Target, a bacterial YcfA family protein: MQRDKSKVEKGLLTKGFRVNENDHHYFIYYTQECKKTTVKTKTSHTKKMKTISDHLLSQMAKQCRLTKSDFLDLIDCPLTQDKYEQILKDRDILK

Starting binder, a 122-residue nanobody: QVQLVESGGGLVQAGASLRLSCAASGSTLLSSPSQVGWYRQAPGKQRELVAAINVATGNTNYADSVKGRFTISRDRAKNMVYLQMNSLKPEDTAVYYCNFFYFDNDELKQSWGQGTQVTVSS

Backbone model:
Amino acid sequence: MQRDKSKVEKGLLTKGFRVNENDHHYFIYYTQECKKTTVKTKTSHTKKMKTISDHLLSQMAKQCRLTKSDFLDLIDCPLTQDKYEQILKDRDILK
Amino acid sequence: QVQLVESGGGLVQAGASLRLSCAASGSTLLSSPSQVGWYRQAPGKQRELVAAINVATGNTNYADSVKGRFTISRDRAKNMVYLQMNSLKPEDTAVYYCNFFYFDNDELKQSWGQGTQVTVSS
């Protein structure tokens, strides 16, 4: 199961991730209080690649501290930022 | 291709209000999935995110230090994004920057304005 790269990037931005100002392909999660966290993932810098493979989606999910299913729900809308942030707190990734 | 121009900064006394404006030029900014943020940087400190709006969903986020005092908003017709700053405190003194994330032909891009100074005296 693969996804459009731009759709994944748009989903991350919608859910509180920000592009790193020093590297346009790193997405860093910021809390609802706008605090930078250590949670980050990245997309390929290759402009010709327009999809993200199933393997790379699994790697991104792990970096976001999610199952692949939850990661796809984060991207595709059902997993809200509030619920995502609670998952991170429950796992002691956030204070 | 996207250019941002901030305005509305100045020197004010504590308790006053200011409204910052960010004028965006470009055909794709406020009608596509994008995110607008206001950042600030005080001398000797790291730049911090103050407020953000997801243009597609309307969701907003605020730093704890500004909640209840600052409001981010947009005017799609004018390609404008605003930061209403009420009950200003000396600790709000900083250069304020507007920042857009946007997609241009499915390529993720980021733009910054040059910043506007806000100085709050006690």
């Amino acid at each position: 199961m693969q996804r459009d790269k731009s759709k994944v990037e748009k989903g991350l931005l919608t859910k509180g991730f920000r592009v790193n100002e020093n590297d346009h392909h790193y997405f860093i999660y910021y809390t609802q209080e706008c605090k930078k966290t250590t949670v980050k993932t990245k997309t390929s810098h290759t402009k010709k690649m327009k999809t993200i493979s199933d393997h790379l989606l699994s790697q991104m999910a792990k970096q976001c501290r999610l199952t692949k299913s939850d990661f796809l729900d984060l991207i595709d809308c059902p997993l809200t930022q509030d619920k995502y942030e609670q998952i991170l707190k429950d796992r002691d990734i956030l204070k | 291709q996207v250019q941002l121009v901030e305005s509305g900064g100045g020197l004010v006394q504590a308790g006053a209000s200011l409204r910052l404006s960010c004028a965006a030029s470009g055909s794709t900014l406020l009608s596509s999935p994008s995110q607008v943020g206001w950042y600030r940087q005080a001398p000797g400190k790291q730049r911090e995110l103050v407020a953000a709006i997801n243009v597609a969903t309307g969701n907003t986020n605020y730093a704890d230090s500004v909640k209840g005092r600052f409001t981010i908003s947009r005017d799609r017709a004018k390609n404008m994004v605003y930061l209403q700053m009420n009950s200003l405190k000396p600790e709000d003194t900083a250069v304020y920057y507007c920042n857009f994330f946007y997609f241009d032909n499915d390529e993720l891009k980021q733009s910054w304005g040059q910043g506007t100074q806000v100085t709050v005296s006690s």

The nanobody begins against a target helix carrying S6, E9, K10 and L13, strands carrying R18, V19 and F27, and loops carrying Y30, Q32, E33, C34 and K47. Its CDR3 loop covers the helix and part of the strands, while CDR2 and the framework meet the Y30–C34 loop. Numbering is sequential along each chain, not by an antibody scheme.

All structures here are computed rather than measured, as is every verdict on whether binding rises, falls or holds. Each trial mutates the parent, meaning the best binder so far.

## Trial 1

Problem: In CDR3, D106 rests against target S6, and L108 against target V19 and F27. Is the D106K/L108I variant predicted to bind more tightly than the parent?

Solution: Yes, more tightly, and it becomes the parent. I108 keeps both contacts and adds target L13, while K106 only grazes the target. Binder Y39 and N99 now engage target R18. A better hydrophobic fit may explain the gain, though neither mutation is tested alone.

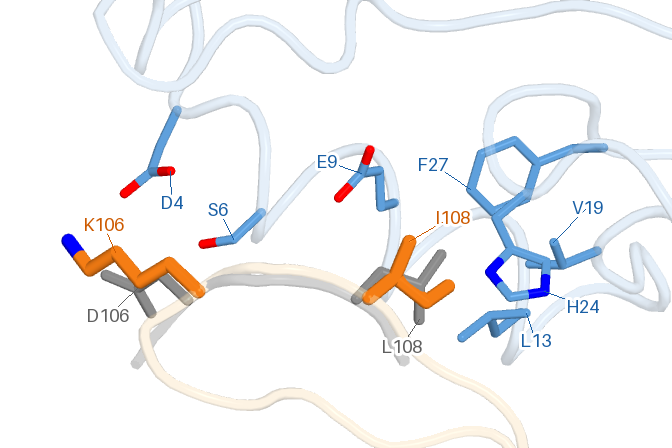
D106K/L108I near target S6, L13, V19 and F27, with old side chains gray, new ones orange and target residues blue. Only one of the repeated predictions is pictured each time, with dashes for its possible hydrogen bonds; a bond that most other predictions lack is treated as absent in the text.

## Trial 2

Problem: N61 in CDR2 contacts target Q32, and F101 in CDR3 covers target L13, R18 and V19. What is the expected effect of N61Y/F101D?

Solution: It is expected to diminish binding greatly. No reliable complex emerges. Aspartate may be too small and charged for this largely nonpolar patch, even with target R18 nearby, and N61Y may also contribute.

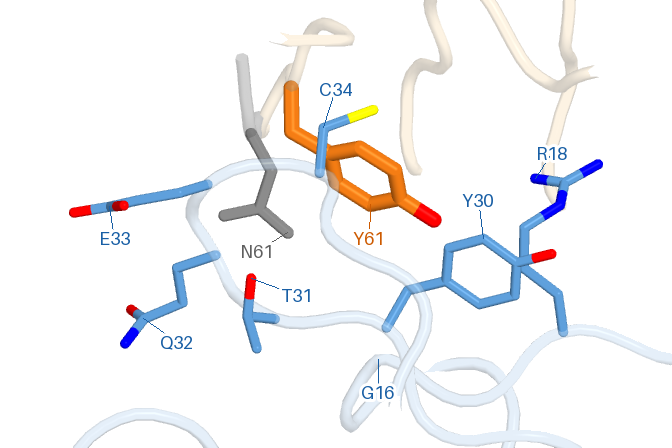
N61Y beside target Y30, Q32 and E33.

## Trial 3

Problem: G37 in CDR1 grazes target R18, and F103 in CDR3 lies across target S6, E9, K10 and L13. Does G37Y/F103I retain, exceed or fall short of the parent's predicted binding?

Solution: It falls short. Y37 leans on target R18, but I103 reaches only target K10. Reduced coverage of the helix plausibly outweighs the added contacts.

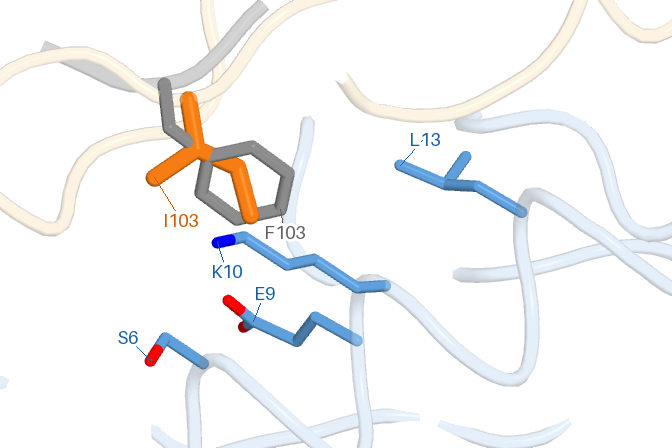
F103I with target S6, E9, K10 and L13.

## Trial 4

Problem: In CDR3, N99 hydrogen-bonds to target R18, and F103 covers the target helix. In what direction, if any, would N99R/F103Y move predicted binding?

Solution: Sharply downward. R99 bonds to the backbone of target V19 instead, and Y103 bonds to target E9 but leaves L13. Binder Y39 and F101 also lose contacts. The new hydrogen bonds apparently cannot repay the lost packing, and arginine may repel target R18.

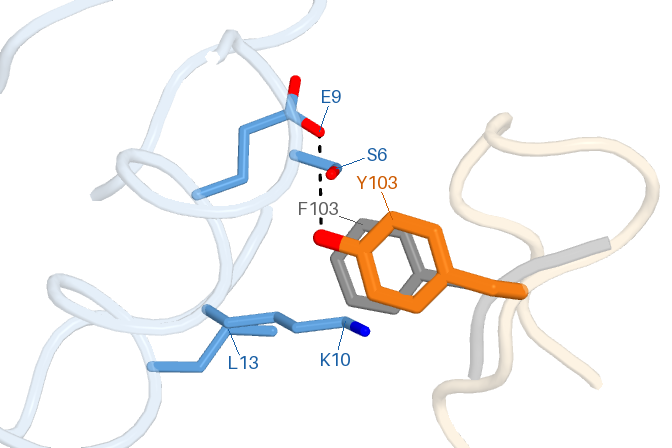
F103Y with target S6, E9, K10 and L13.

## Trial 5

Problem: Imagine the parent carrying G37E/F103N, which replaces the glycine near target R18 and the ring on the target helix. How would its modelled affinity compare?

Solution: It is much lower, with no dependable binding geometry. Asparagine probably cannot replace the ring's broad nonpolar surface, whatever attraction the glutamate offers target R18.

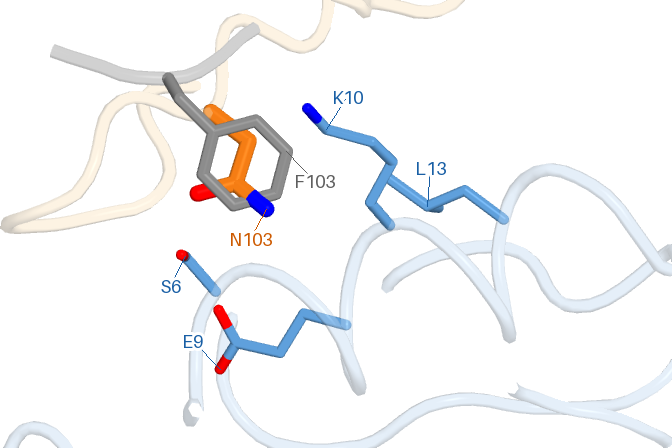
F103N with target S6, E9, K10 and L13.

## Trial 6

Problem: Binder N61 touches target Q32, and binder F103 spans the helix from target S6 to L13. Does N61L/F103Q reduce the predicted hold on the target?

Solution: Yes, severely, and the binder cannot be placed with confidence. Flexible, polar glutamine seems a poor substitute for a flat ring, although the leucine may share the blame.

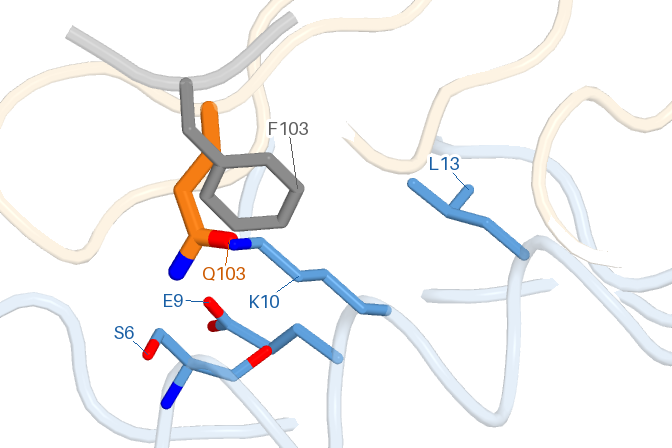
F103Q overlaid on the parent's pose, with target S6, E9, K10 and L13.

## Trial 7

Problem: N54 in CDR2 brushes target T14, and binder F101 sits on target L13, R18 and V19. Is N54P/F101Y predicted to bind more tightly than the parent?

Solution: No, about as tightly, so the parent stays. Y101 keeps those contacts and hydrogen-bonds to the backbone of target V19, while P54 makes only light contact. Preserved ring packing likely explains the tolerance.

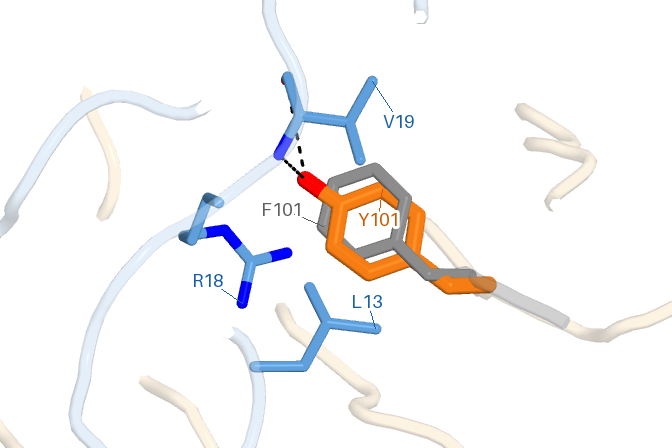
F101Y with target L13, R18 and V19.

## Trial 8

Problem: V36 in CDR1 scarcely reaches target R18, while binder F103 lies along the target helix. What is the expected effect of V36I/F103P?

Solution: It is expected to weaken binding greatly, and no trustworthy pose results. Proline both removes the ring and constrains the CDR3 backbone, making it a likelier cause than the conservative V36I.

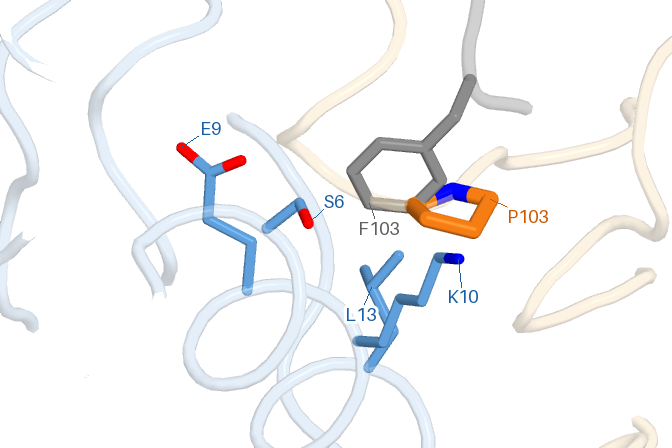
F103P overlaid on the parent's pose, with target S6, E9, K10 and L13.

## Trial 9

Problem: P33 in CDR1 contacts target K10, and binder I108 contacts target L13, V19 and F27. Does P33D/I108Y retain, exceed or fall short of the parent's predicted binding?

Solution: It roughly retains it, and the parent stays. However, the binder docks differently: Y108 meets target K62, R65 and L66, and D33 has no consistent partner. The tie therefore does not show that tyrosine fits the original patch.

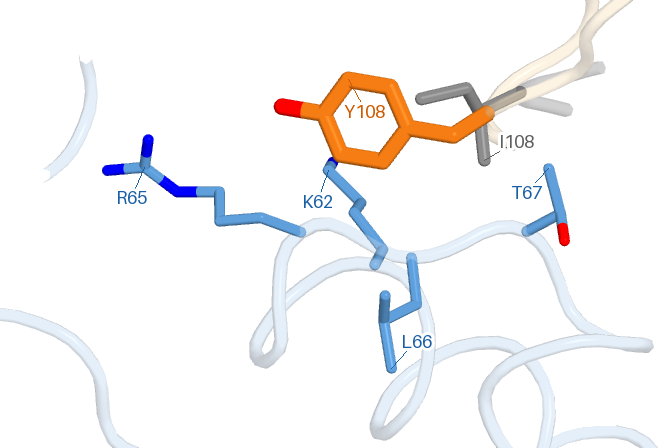
I108Y near target K62, R65 and L66, with the parent overlaid on the variant's pose.

## Trial 10

Problem: Binder N54 only skims target T14, and binder F101 covers target L13, R18 and V19. In what direction, if any, would N54I/F101L move predicted binding?

Solution: Strongly upward, and this variant becomes the parent. I54 settles against target T14, while L101 keeps target L13 and R18. Binder R47 gains a salt bridge to target E21, and binder Q35 and Y62 bond to the backbones of target F17 and Q32, respectively. The two aliphatic side chains may seat the whole interface better, but their contributions cannot be separated.

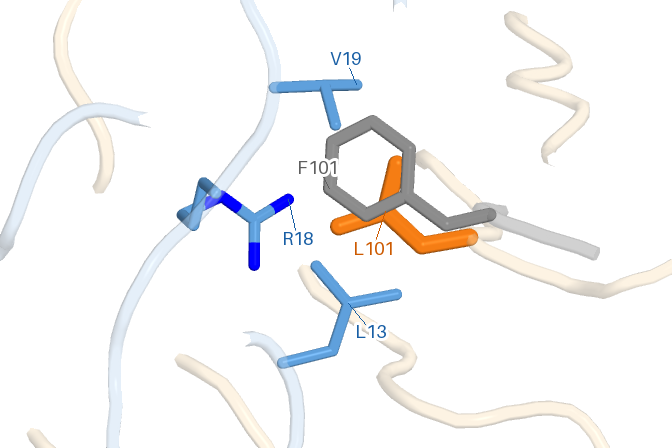
F101L with target L13, R18 and V19.

## Trial 11

Problem: Q35 in CDR1 hydrogen-bonds to target R18 and the backbones of target L13 and F17, while binder L101 contacts target L13 and R18. How would the modelled affinity of Q35Y/L101E compare with the parent's?

Solution: It is far lower, with no credible complex. Tyrosine probably cannot reproduce glutamine's hydrogen bonds, and glutamate would put a charge against nonpolar target L13.

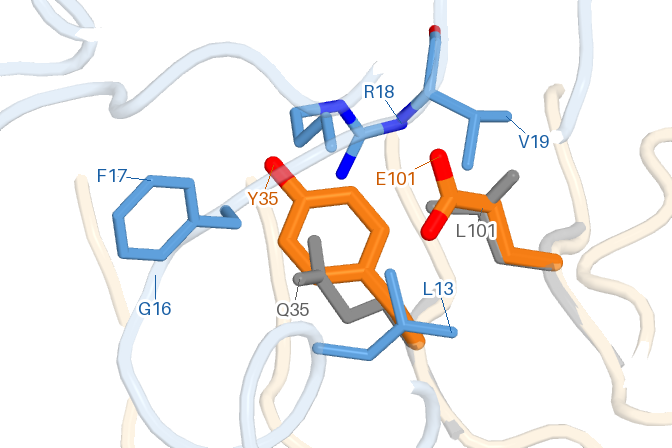
Q35Y/L101E overlaid on the parent's pose, with target L13, F17 and R18.

## Trial 12

Problem: Binder I54 rests on target T14, and binder I108 now nestles among target E9, V19, H24 and F27. Does I54R/I108K reduce the predicted hold?

Solution: Yes, drastically, leaving the pose uncertain. Both mutations replace compact hydrophobic groups with long, charged ones, which are likely costly to bury.

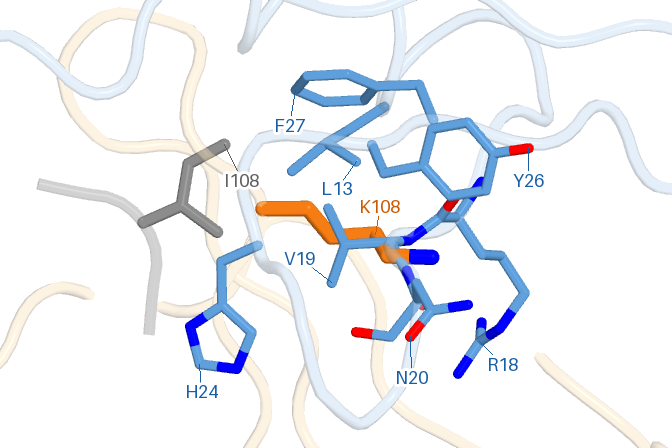
I108K overlaid on the parent's pose, with target V19, H24 and F27.

## Trial 13

Problem: Binder I54 contacts target T14, and binder L101 contacts target L13 and R18. Is I54K/L101D predicted to bind more tightly than the parent?

Solution: No, far less tightly, and no convincing pose is found. Every variant with an acid at binder position 101 has fared badly, suggesting a need for nonpolar packing there, though the lysine may also hurt.

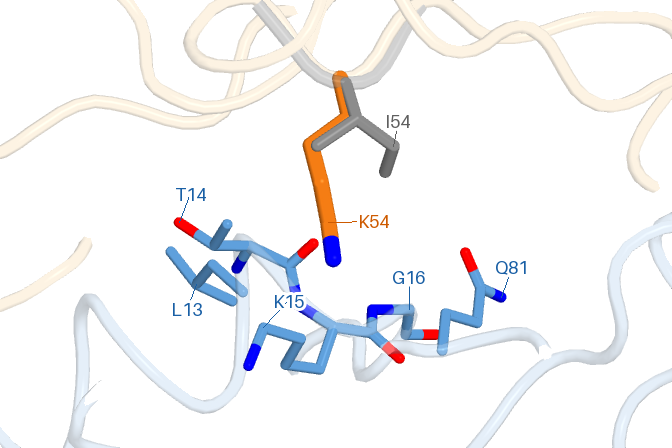
I54K overlaid on the parent's pose, with target L13, T14 and K15.

## Trial 14

Problem: Binder N61 meets target Q32, and Q110 in CDR3 lies against target V19 and H24. What is the expected effect of N61F/Q110Y?

Solution: A large loss of binding is expected. Aromatic rings may crowd sites that suit smaller amides, but without a reliable structure, contacts cannot confirm this.

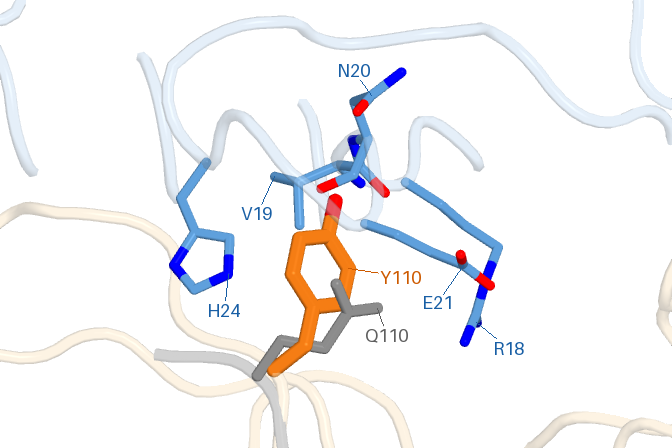
Q110Y overlaid on the parent's pose, with target V19, E21 and H24.

## Trial 15

Problem: Binder I108 and Q110 both touch target V19 and H24, and I108 also reaches target E9 and F27. Does I108L/Q110R retain, exceed or fall short of the parent's predicted binding?

Solution: It falls far short, with no well-defined pose. Leucine is about as hydrophobic as isoleucine, so side-chain shape may matter here, as may the arginine's added bulk and charge.

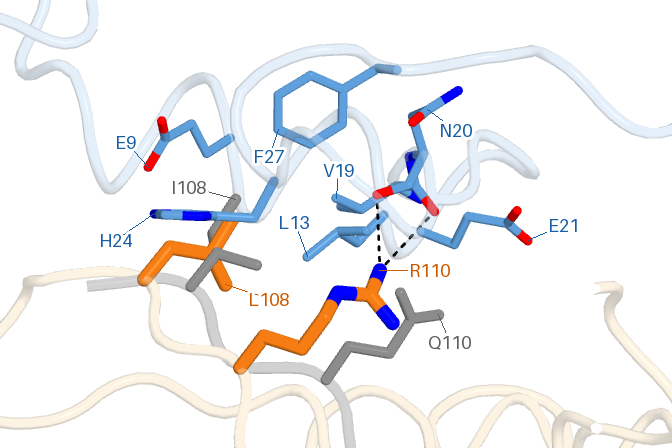
I108L/Q110R with target E9, V19, H24 and F27.

## Trial 16

Problem: Binder N61 touches target Q32, and binder I108 covers the patch around target V19 and F27. In what direction, if any, would N61E/I108T move predicted binding?

Solution: Steeply downward, and the binder's placement is unresolved. Threonine keeps isoleucine's branching but offers less nonpolar surface, and glutamate may be repelled by target E33.

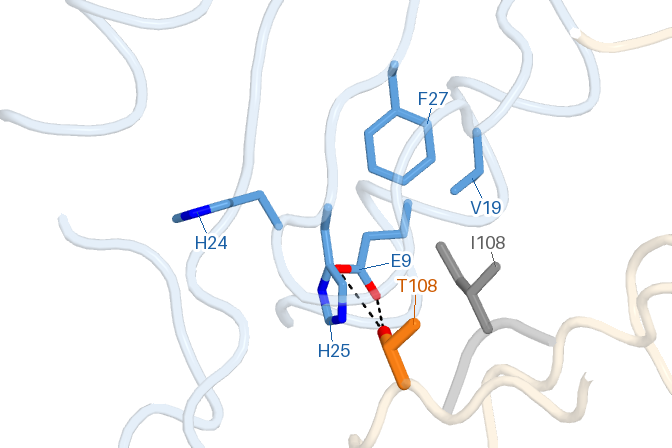
I108T with target E9, V19, H24 and F27.

## Trial 17

Problem: T57 in CDR2 grazes target T14, and binder F103 covers target E9, K10 and L13. Imagine changing only T57P/F103I: how would modelled affinity compare?

Solution: It is much lower than the parent's. P57 still grazes target T14 and I103 contacts the helix, but the binder shifts. Its N105 gains hydrogen bonds to target K5 and S6, while its Q35 loses those to the target backbone. That displacement may be the cost, and either mutation could cause it.

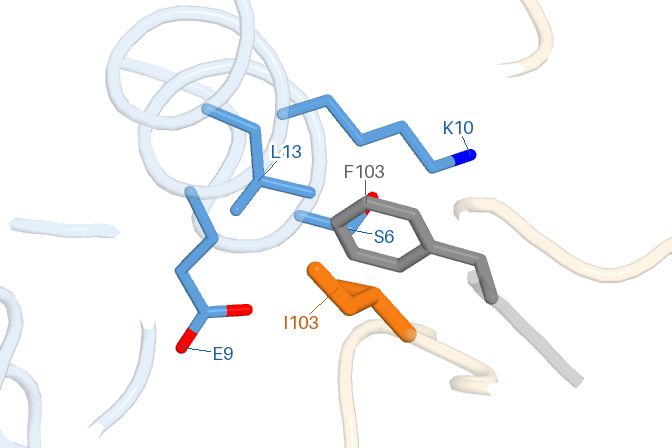
F103I with target S6, E9, K10 and L13.

## Trial 18

Problem: T28 in CDR1 has no lasting target contact, while binder Q110 rests on target V19 and H24. Does T28S/Q110R reduce the predicted hold?

Solution: Yes, the hold is reduced. R110 bonds to the backbones of target V19 and N20 but leaves H24. Since S28 also lacks a steady partner, Q110R is the likelier cause. The larger drop in trial 15 then suggests that I108L does harm of its own.

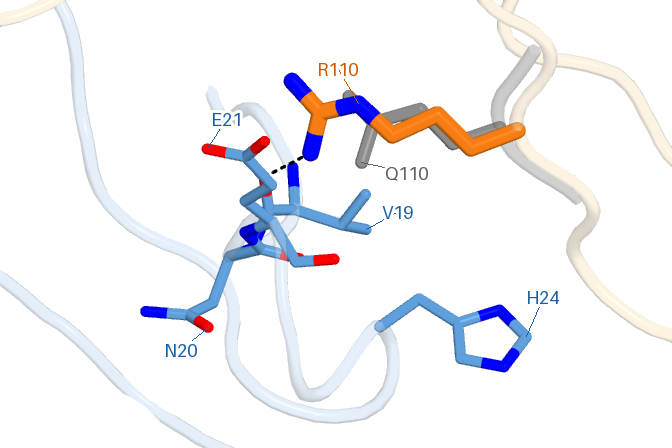
Q110R with target V19, N20, E21 and H24.

## What the target wants

The overall best design comes from trial 10, carries N54I/F101L/D106K/L108I, and is predicted to bind far better than the start, with a confidently modelled interface.

Its sequence: QVQLVESGGGLVQAGASLRLSCAASGSTLLSSPSQVGWYRQAPGKQRELVAAIIVATGNTNYADSVKGRFTISRDRAKNMVYLQMNSLKPEDTAVYYCNFLYFDNKEIKQSWGQGTQVTVSS

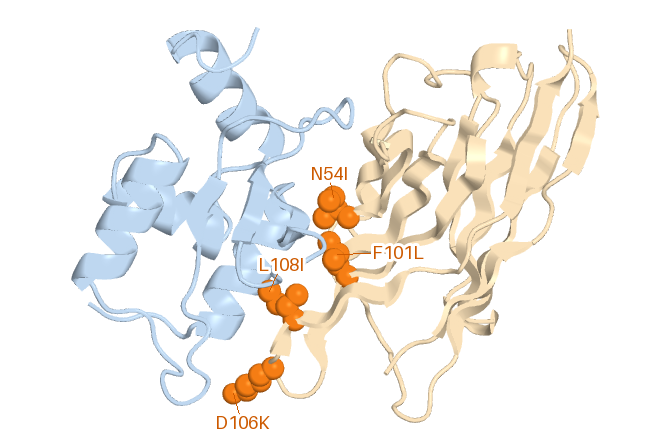
The final complex, with the target pale blue, the binder pale orange and the side chains changed from the start as orange spheres.

The predictions favor hydrophobic binder side chains over target L13, T14, V19 and F27: phenylalanine at 103 along the helix, isoleucine at 108 against the strands, and leucine at 101 together with isoleucine at 54. Aromatic rings are also tolerated at 101.

Around this core, they favor keeping the binder's supporting contacts. Q35 bonds to the target backbone and joins Y39 and N99 at target R18. L49 rests on target R18, Y30 and C34, while N61 and Y62 meet target Q32. R47 and K67 pair with target E21 and E33, respectively, and Q110 lies on target V19 and H24.

The predictions disfavor replacing binder F103 or N61, and placing acids at 101, positive charges at 54, lysine or threonine at 108, or bulkier residues at 110. Because all mutations come in pairs, these preferences are inferences, but together they suggest that added hydrogen bonds seldom make up for disturbed packing on this target.